# Designing a minibinder for a Rothia peptidase C39 domain

This site asks a binder to cover nonpolar surface while satisfying the backbone hydrogen bonds of an exposed strand and accommodating charged side chains nearby. It belongs to a peptidase C39 domain-containing protein from Rothia. All structures and outcomes here come from comparing computed models, and none is measured.

Target: MKRLPVIKQLTATGCGAACLAMMAKSLGIKLSYAEAAEVCSPGRDGVNALTILKGAQQLGMRGRGLRVEVDSFTALELPVILHWGFNHFVVLEKWNGANGTIVDPNHGRRRVDWEEVDSKFTGVCMQK

Starting binder, 68 residues: QYIREFKSDDEFMMYVYLGNAYEADSKEQMERRWRLLLRWLKENGADEYLKEAEEIYEEIKRHNAHLQ

Predicted starting complex, target first:
């Protein structure tokens, strides 16, 4: 399986755009960070989750918002975007039931375990 | 196992704002993020979600009780 590109955010509010660009590339859609940022303009208060979701839909992706418990990650079609801590978004690339790999627009690709995911994942994800 | 598609854009956004409040580092941050949700619900005509949001926020306050 080919790894996702690592796309880092250029601004404090650009994590959603980076995640959208990575998700688009997983489907073979060419979308630069700058193009993703144009689609995903930050909303009031810096909360831009809906513009990410609607941006995905505008690009022809399904773009569905899901409420998910961590023990159900093995049933998700990966990759997915996870709402992570305060107003941050990361892409879940792999998950084996206890450990996985995320691509974080702030920190790059890294390994995560169940405990960290349980602590940081809010229960909200966006499926391509 | 639990996977559920949100019923609406309004429900999706309610849970995003609640997640932000859940992740607060202080009682003041938690309360401010809650007020942002209340404003958002009103501005978007999503008052049907207010009762559910309040119920979830009570759980969030219990989770974050140590933040005082």
């Amino acid at each position: 399986m080919k790894r996702l590109p690592v796309i880092k955010q250029l601004t404090a509010t650009g994590c959603g755009a980076a995640c959208l660009a990575m998700m688009a590339k997983s489907l073979g859609i060419k979308l630069s960070y700058a193009e993703a940022a144009e689609v995903c303009s930050p909303g009031r208060d810096g909360v831009n989750a809906l513009t990410i979701l609607k941006g995905a839909q505008q690009l022809g992706m399904r773009g569905r918002g899901l409420r998910v418990e961590v023990d159900s990650f093995t049933a998700l079609e990966l990759p997915v975007i996870l709402h992570w801590g305060f107003n941050h978004f990361v892409v879940l690339e792999k998950w084996n039931g206890a450990n996985g790999t995320i691509v974080d627009p702030n920190h790059g690709r890294r390994r995560v375990d169940w405990e960290e995911v349980d602590s940081k994942f809010t229960g909200v994800c966006m499926q391509k | 196992q639990y996977i559920r598609e949100f019923k609406s854009d309004d429900e999706f956004m309610m849970y995003v704002y609640l997640g932000n409040a859940y992740e607060a580092d202080s009682k003041e941050q938690m309360e401010r993020r809650w007020r942002l949700l209340l404003r958002w619900l009103k501005e978007n005509g999503a008052d049907e979600y207010l009762k559910e949001a309040e119920e979830i926020y009570e759980e969030i306050k219990r989770h974050n009780a140590h933040l005082q």

The binder's N-terminal segment pairs with the target strand around R67. Its first helix lays F12, V16 and N20 across the adjoining surface, and its second reaches target R44 and D45. Each design is made from, and compared with, the best so far, called the parent. Changes always refer to binder residues.

## Design 1

Here's the takeaway for F12→Y + G19→L + N20→Q + R39→I: predicted binding deteriorates sharply. Y12 brings a hydroxyl into a nonpolar patch, bonding to the backbone of target A49 but losing M126. Q20 keeps the hydrogen bond to target H83 and drops those to N87, while I39 gives up the salt bridge to target D45. New packing of L19 against target R67, T122 and G123 apparently cannot compensate.

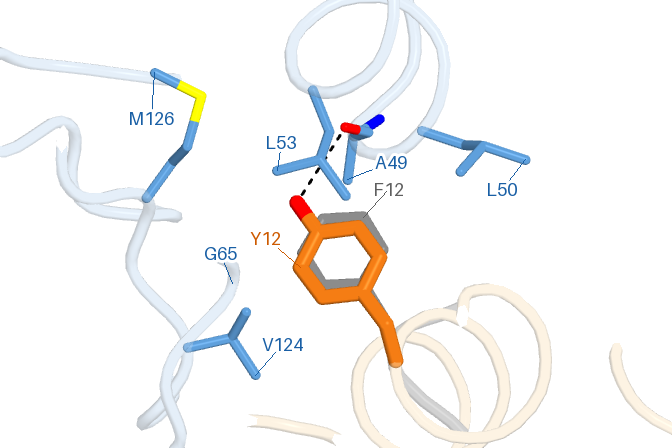
F12→Y among target A49, L50, L53, V124 and M126, with the old side chain gray, the new orange and the target blue. Only one of the repeated predictions is pictured each time, with dashes for its possible hydrogen bonds; the text goes by what most predictions agree on, which may be fewer bonds.

## Design 2

For Q1→N + E43→D, the predicted call is essentially unchanged binding. N1 rests on target S72 as glutamine does. The shorter D43 loses the salt bridge to target R44, suggesting that this pair contributes little. The parent stays.

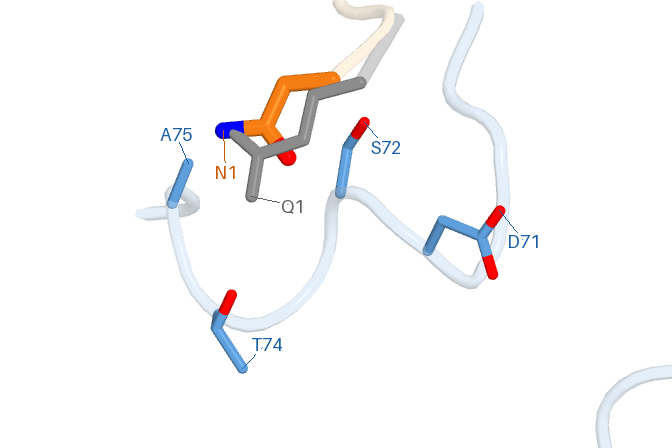
Q1→N beside target D71, S72, T74 and A75.

## Design 3

The modelled binding outcome for F6→Y + F12→L, relative to the parent, is a large loss. In the parent, both phenylalanines contact target G65 and V124. Adding a hydroxyl to one and shrinking the other may spoil this shared packing, but the variant cannot be placed reliably.

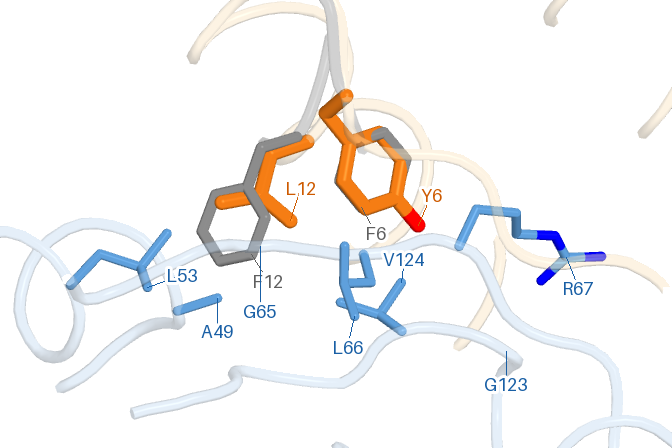
F6→Y + F12→L near target A49, L53, G65, R67 and V124.

## Design 4

The thing to know about Q1→N + I3→Y + R4→I + R39→L is that it weakens the predicted interaction. The bulkier Y3 hydrogen-bonds to target R64 but leaves S72 and A75, and binder Y2 loses its backbone pairing with target E69. The strand may therefore sit less well. L39 also forfeits the salt bridge to target D45.

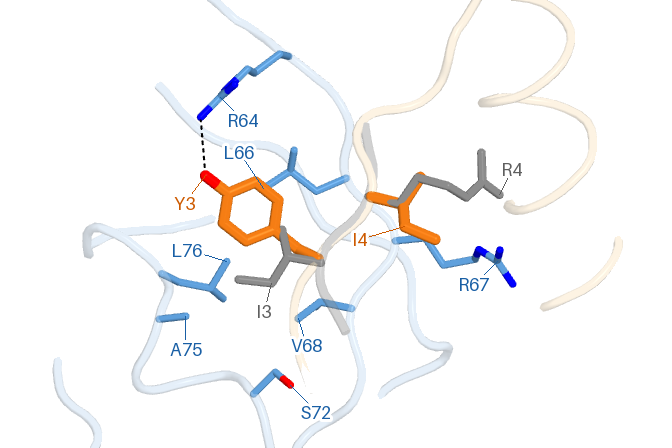
I3→Y + R4→I with target R64, L66, R67, V68 and L76.

## Design 5

The computed verdict on F6→Y + F12→N is strongly destabilizing for binding. No dependable bound arrangement emerges. Asparagine would put an amide against nonpolar target L50, L53 and M126, a plausible cost that cannot be separated from that of Y6.

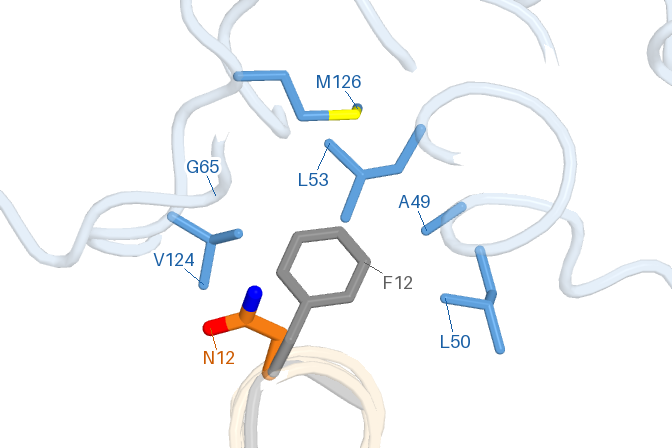
F12→N laid onto the parent's pose, among target L50, L53, V124 and M126.

## Design 6

Carrying E5→K + N20→T, the binder is predicted to bind worse than the parent. K5 replaces a salt bridge to target R64 with two neighbouring positive charges. T20 still touches target F86 but makes no hydrogen bonds to H83 or N87. Either could explain the decline.

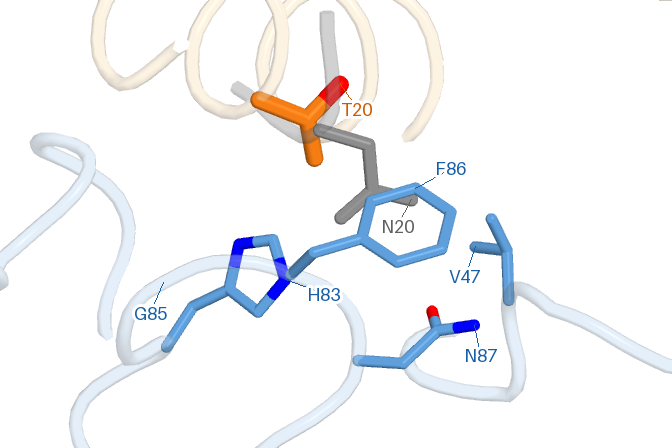
N20→T beside target H83, G85, F86 and N87.

## Design 7

The takeaway for R4→E + E23→M is that predicted binding improves. E4 keeps the backbone hydrogen bond to target R67 while removing a like charge beside it. Where E23 touches only target G85, the flexible, nonpolar M23 also reaches target S119, K120, F121 and T122. Binder Y2 gains a hydrogen bond to target R67 too. Less repulsion and broader packing may both help, and this design becomes the parent.

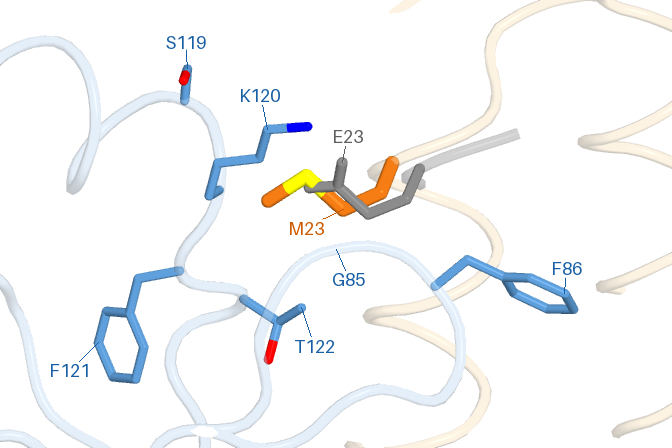
E23→M with target G85, S119, K120, F121 and T122.

## Design 8

For Y2→H + D9→P + L36→A + E55→R, the prediction is no real effect on binding. H2 loses contact with target R67, and P9 loses the salt bridge to target K54, so neither interaction appears essential. Binder positions 36 and 55 make no consistent contact before or after. The parent is retained.

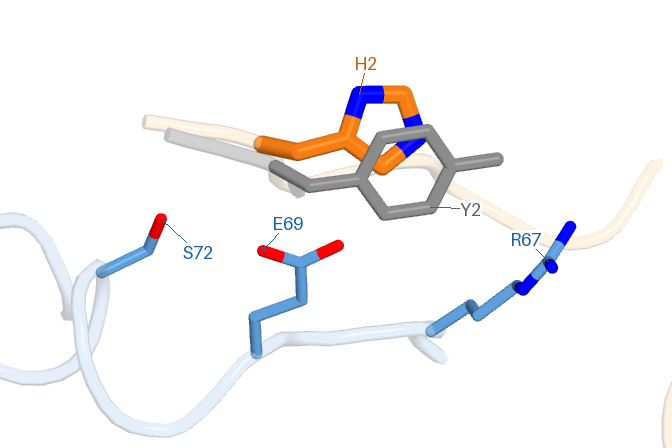
Y2→H beside target R67, E69 and S72.

## Design 9

Against the parent, E5→D + F12→M + G19→N + N20→E gives a large loss in computed binding. D5 keeps the salt bridge to target R64 but leaves L66, and M12 no longer reaches target G65, V124 or M126. E20 introduces a charge and loses one hydrogen bond to target N87. These costs seem to outweigh a new bond from N19 to the backbone of target T122.

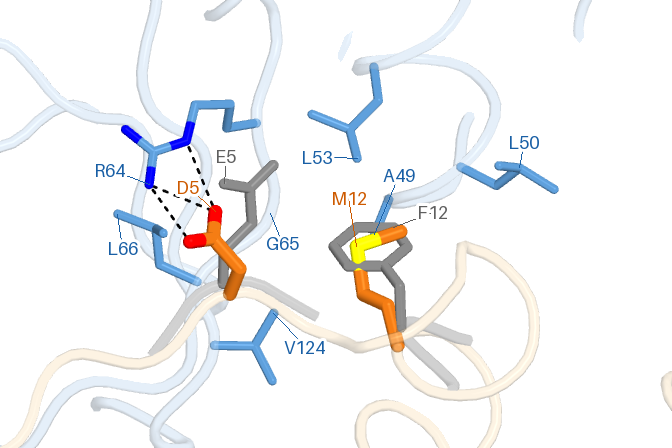
F12→M + E5→D near target L50, L53, R64, L66 and V124.

## Design 10

The thing to know about Y2→D + E4→H + F12→I + R33→I is that it leaves predicted binding about where it was. D2 brings a like charge near target E69, and I12 retains only target L53. Meanwhile, H4 lies against target R67, binder V16 picks up target V124, and I33 preserves contact with target F86. The contacts do not fully explain this tolerance, but position 12 evidently need not always be aromatic. The parent stays.

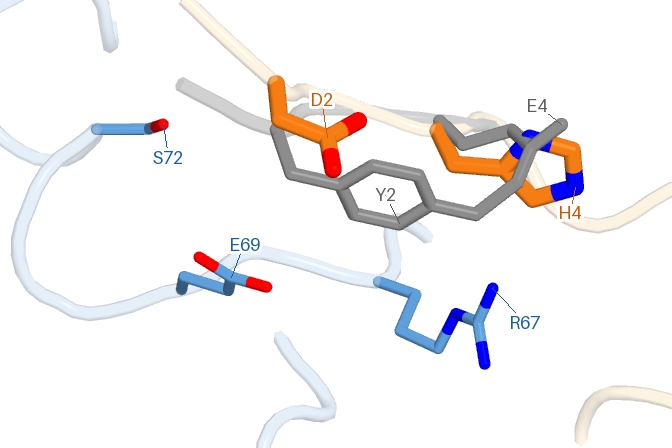
Y2→D + E4→H with target R67, E69 and S72.

## Design 11

For E5→N + D9→E + F12→L + N20→L, the modelled verdict is severely destabilizing for binding. The variant's placement is uncertain, leaving only the parent's contacts as a guide. N5 lacks the charge that pairs with target R64, and the L20 side chain cannot hydrogen-bond to target H83 or N87.

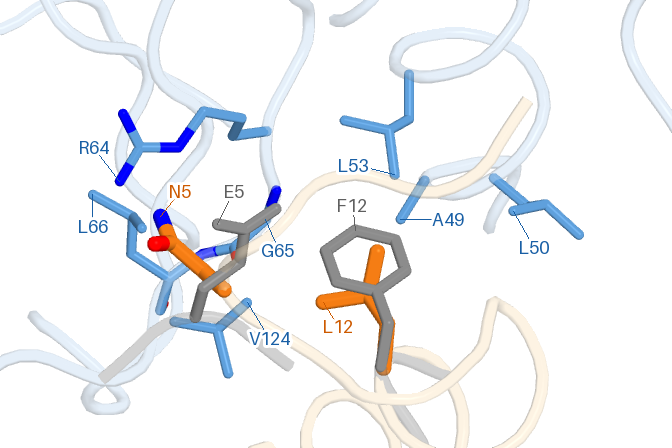
F12→L + E5→N laid onto the parent's pose, near target L50, L53, R64 and L66.

## Design 12

With E4→D + F6→Y + F12→G + V16→I, the binder is expected to bind far worse than the parent. It settles into no trustworthy pose. Glycine removes the side chain covering the target's nonpolar patch and may loosen the helix, while the larger Y6 and I16 may crowd their surroundings.

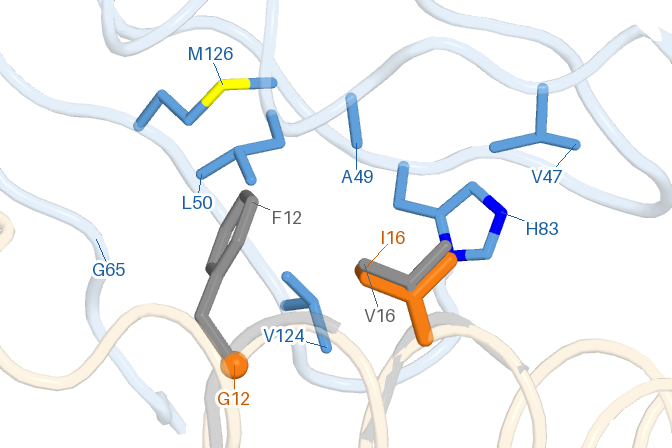
V16→I + F12→G laid onto the parent's pose, among target A49, L50, H83 and V124.

## Design 13

Here's the takeaway for Q1→H + H63→R: computed binding holds steady. H1 hydrogen-bonds to the backbone of target D71 and rests on S72, while R63 stays off the interface. Binder Y17 also gains a bond to target D45. These extra contacts bring no clear benefit, and neither change is kept.

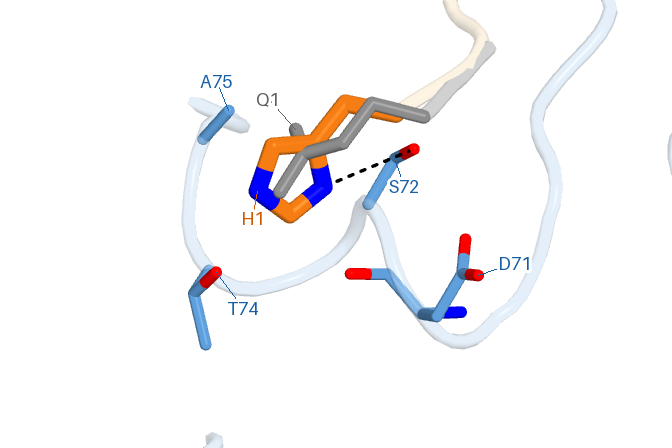
Q1→H beside target D71, S72, T74 and A75.

## Design 14

For Q1→H + Y2→H + K7→E + Y22→L, the predicted call is enhanced binding. H1 lies against target S72 and A75. H2 trades contact with target R67 for an extra hydrogen bond to E69, and binder E4 now forms a salt bridge with that arginine. L22 only grazes target T122, and E7 has no stable partner.

Q1→H and the bond from binder Y17 to target D45, seen again here, bring no clear gain in design 13. The rearranged polar contacts along the strand are thus a plausible cause, though no change is isolated. This design becomes the parent.

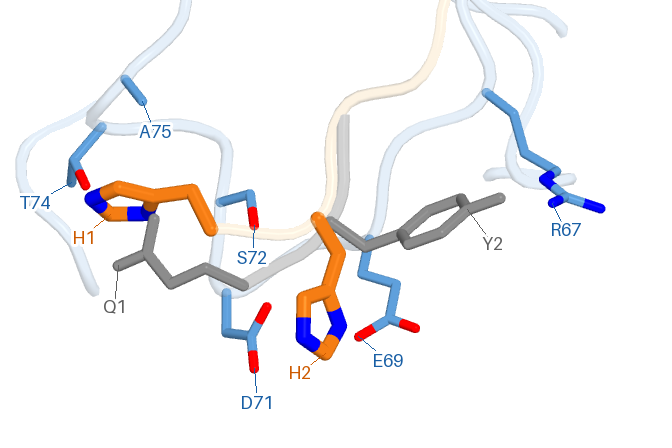
Y2→H + Q1→H with target R67, E69, S72 and A75.

## Design 15

The predicted binding outcome for K42→R + H63→R is a wash. Neither position engages the target consistently with either side chain, and the parent stands.

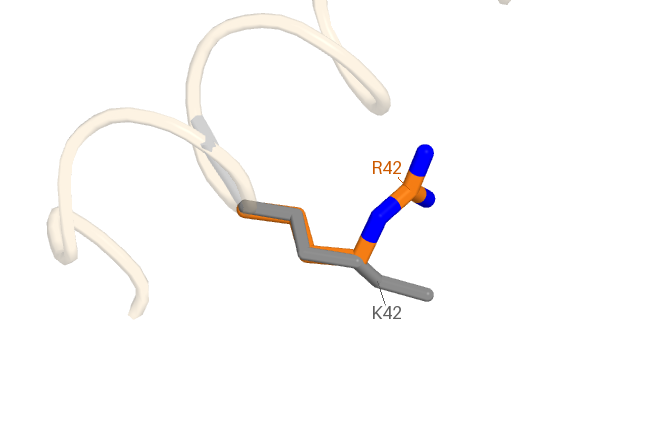
K42→R, with no target residue close enough to draw.

## Design 16

The point about E5→D + V16→A + Y17→F + L22→Y is that it greatly weakens the modelled interaction. Without a reliable pose, the reasons are inferred. A16 offers less surface to target A49 and H83, F17 lacks the hydroxyl for bonding to target D45, and D5 shortens the acid facing target R64.

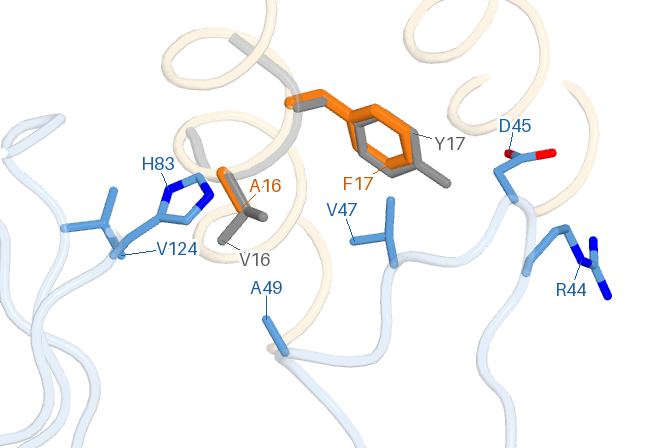
V16→A + Y17→F laid onto the parent's pose, near target D45, V47, A49 and H83.

## The resulting binder

Design 14 is the best overall, with a confidently modelled interface and far better predicted binding than the start. It carries Q1→H + Y2→H + R4→E + K7→E + Y22→L + E23→M.

Final sequence: HHIEEFESDDEFMMYVYLGNALMADSKEQMERRWRLLLRWLKENGADEYLKEAEEIYEEIKRHNAHLQ

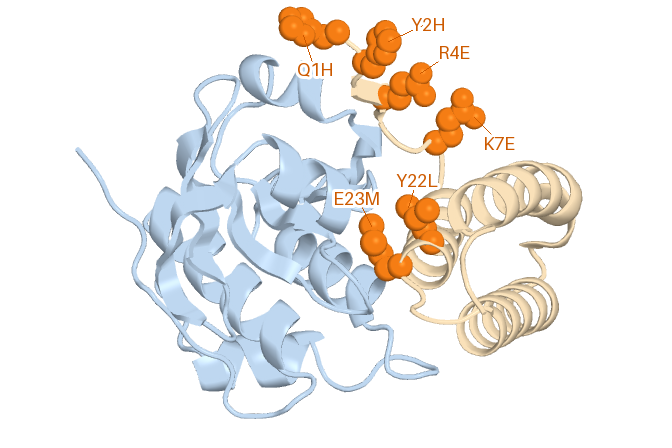
The final complex, with the target pale blue, the binder pale orange and side chains that differ from the start as orange spheres.

## What this target wants

The predictions favor a backbone paired with target G65, R67 and E69, with nonpolar I3 and F6 packed alongside. Glutamates at binder positions 4 and 5 complement target R67 and R64, and H2 offers a hydrogen bond to target E69.

On the first helix, they favor hydrophobic residues at 12 and 16, the small amide of N20 against target H83 and N87, and M23 reaching toward target S119 and T122. Phenylalanine covers the most target residues at position 12, although isoleucine is tolerated in one combination.

The predictions disfavor like charges facing target R64 and R67. Every design that replaces binder E5, F6, V16 or N20 also fares worse, though always alongside other changes, so these are the positions to alter most cautiously.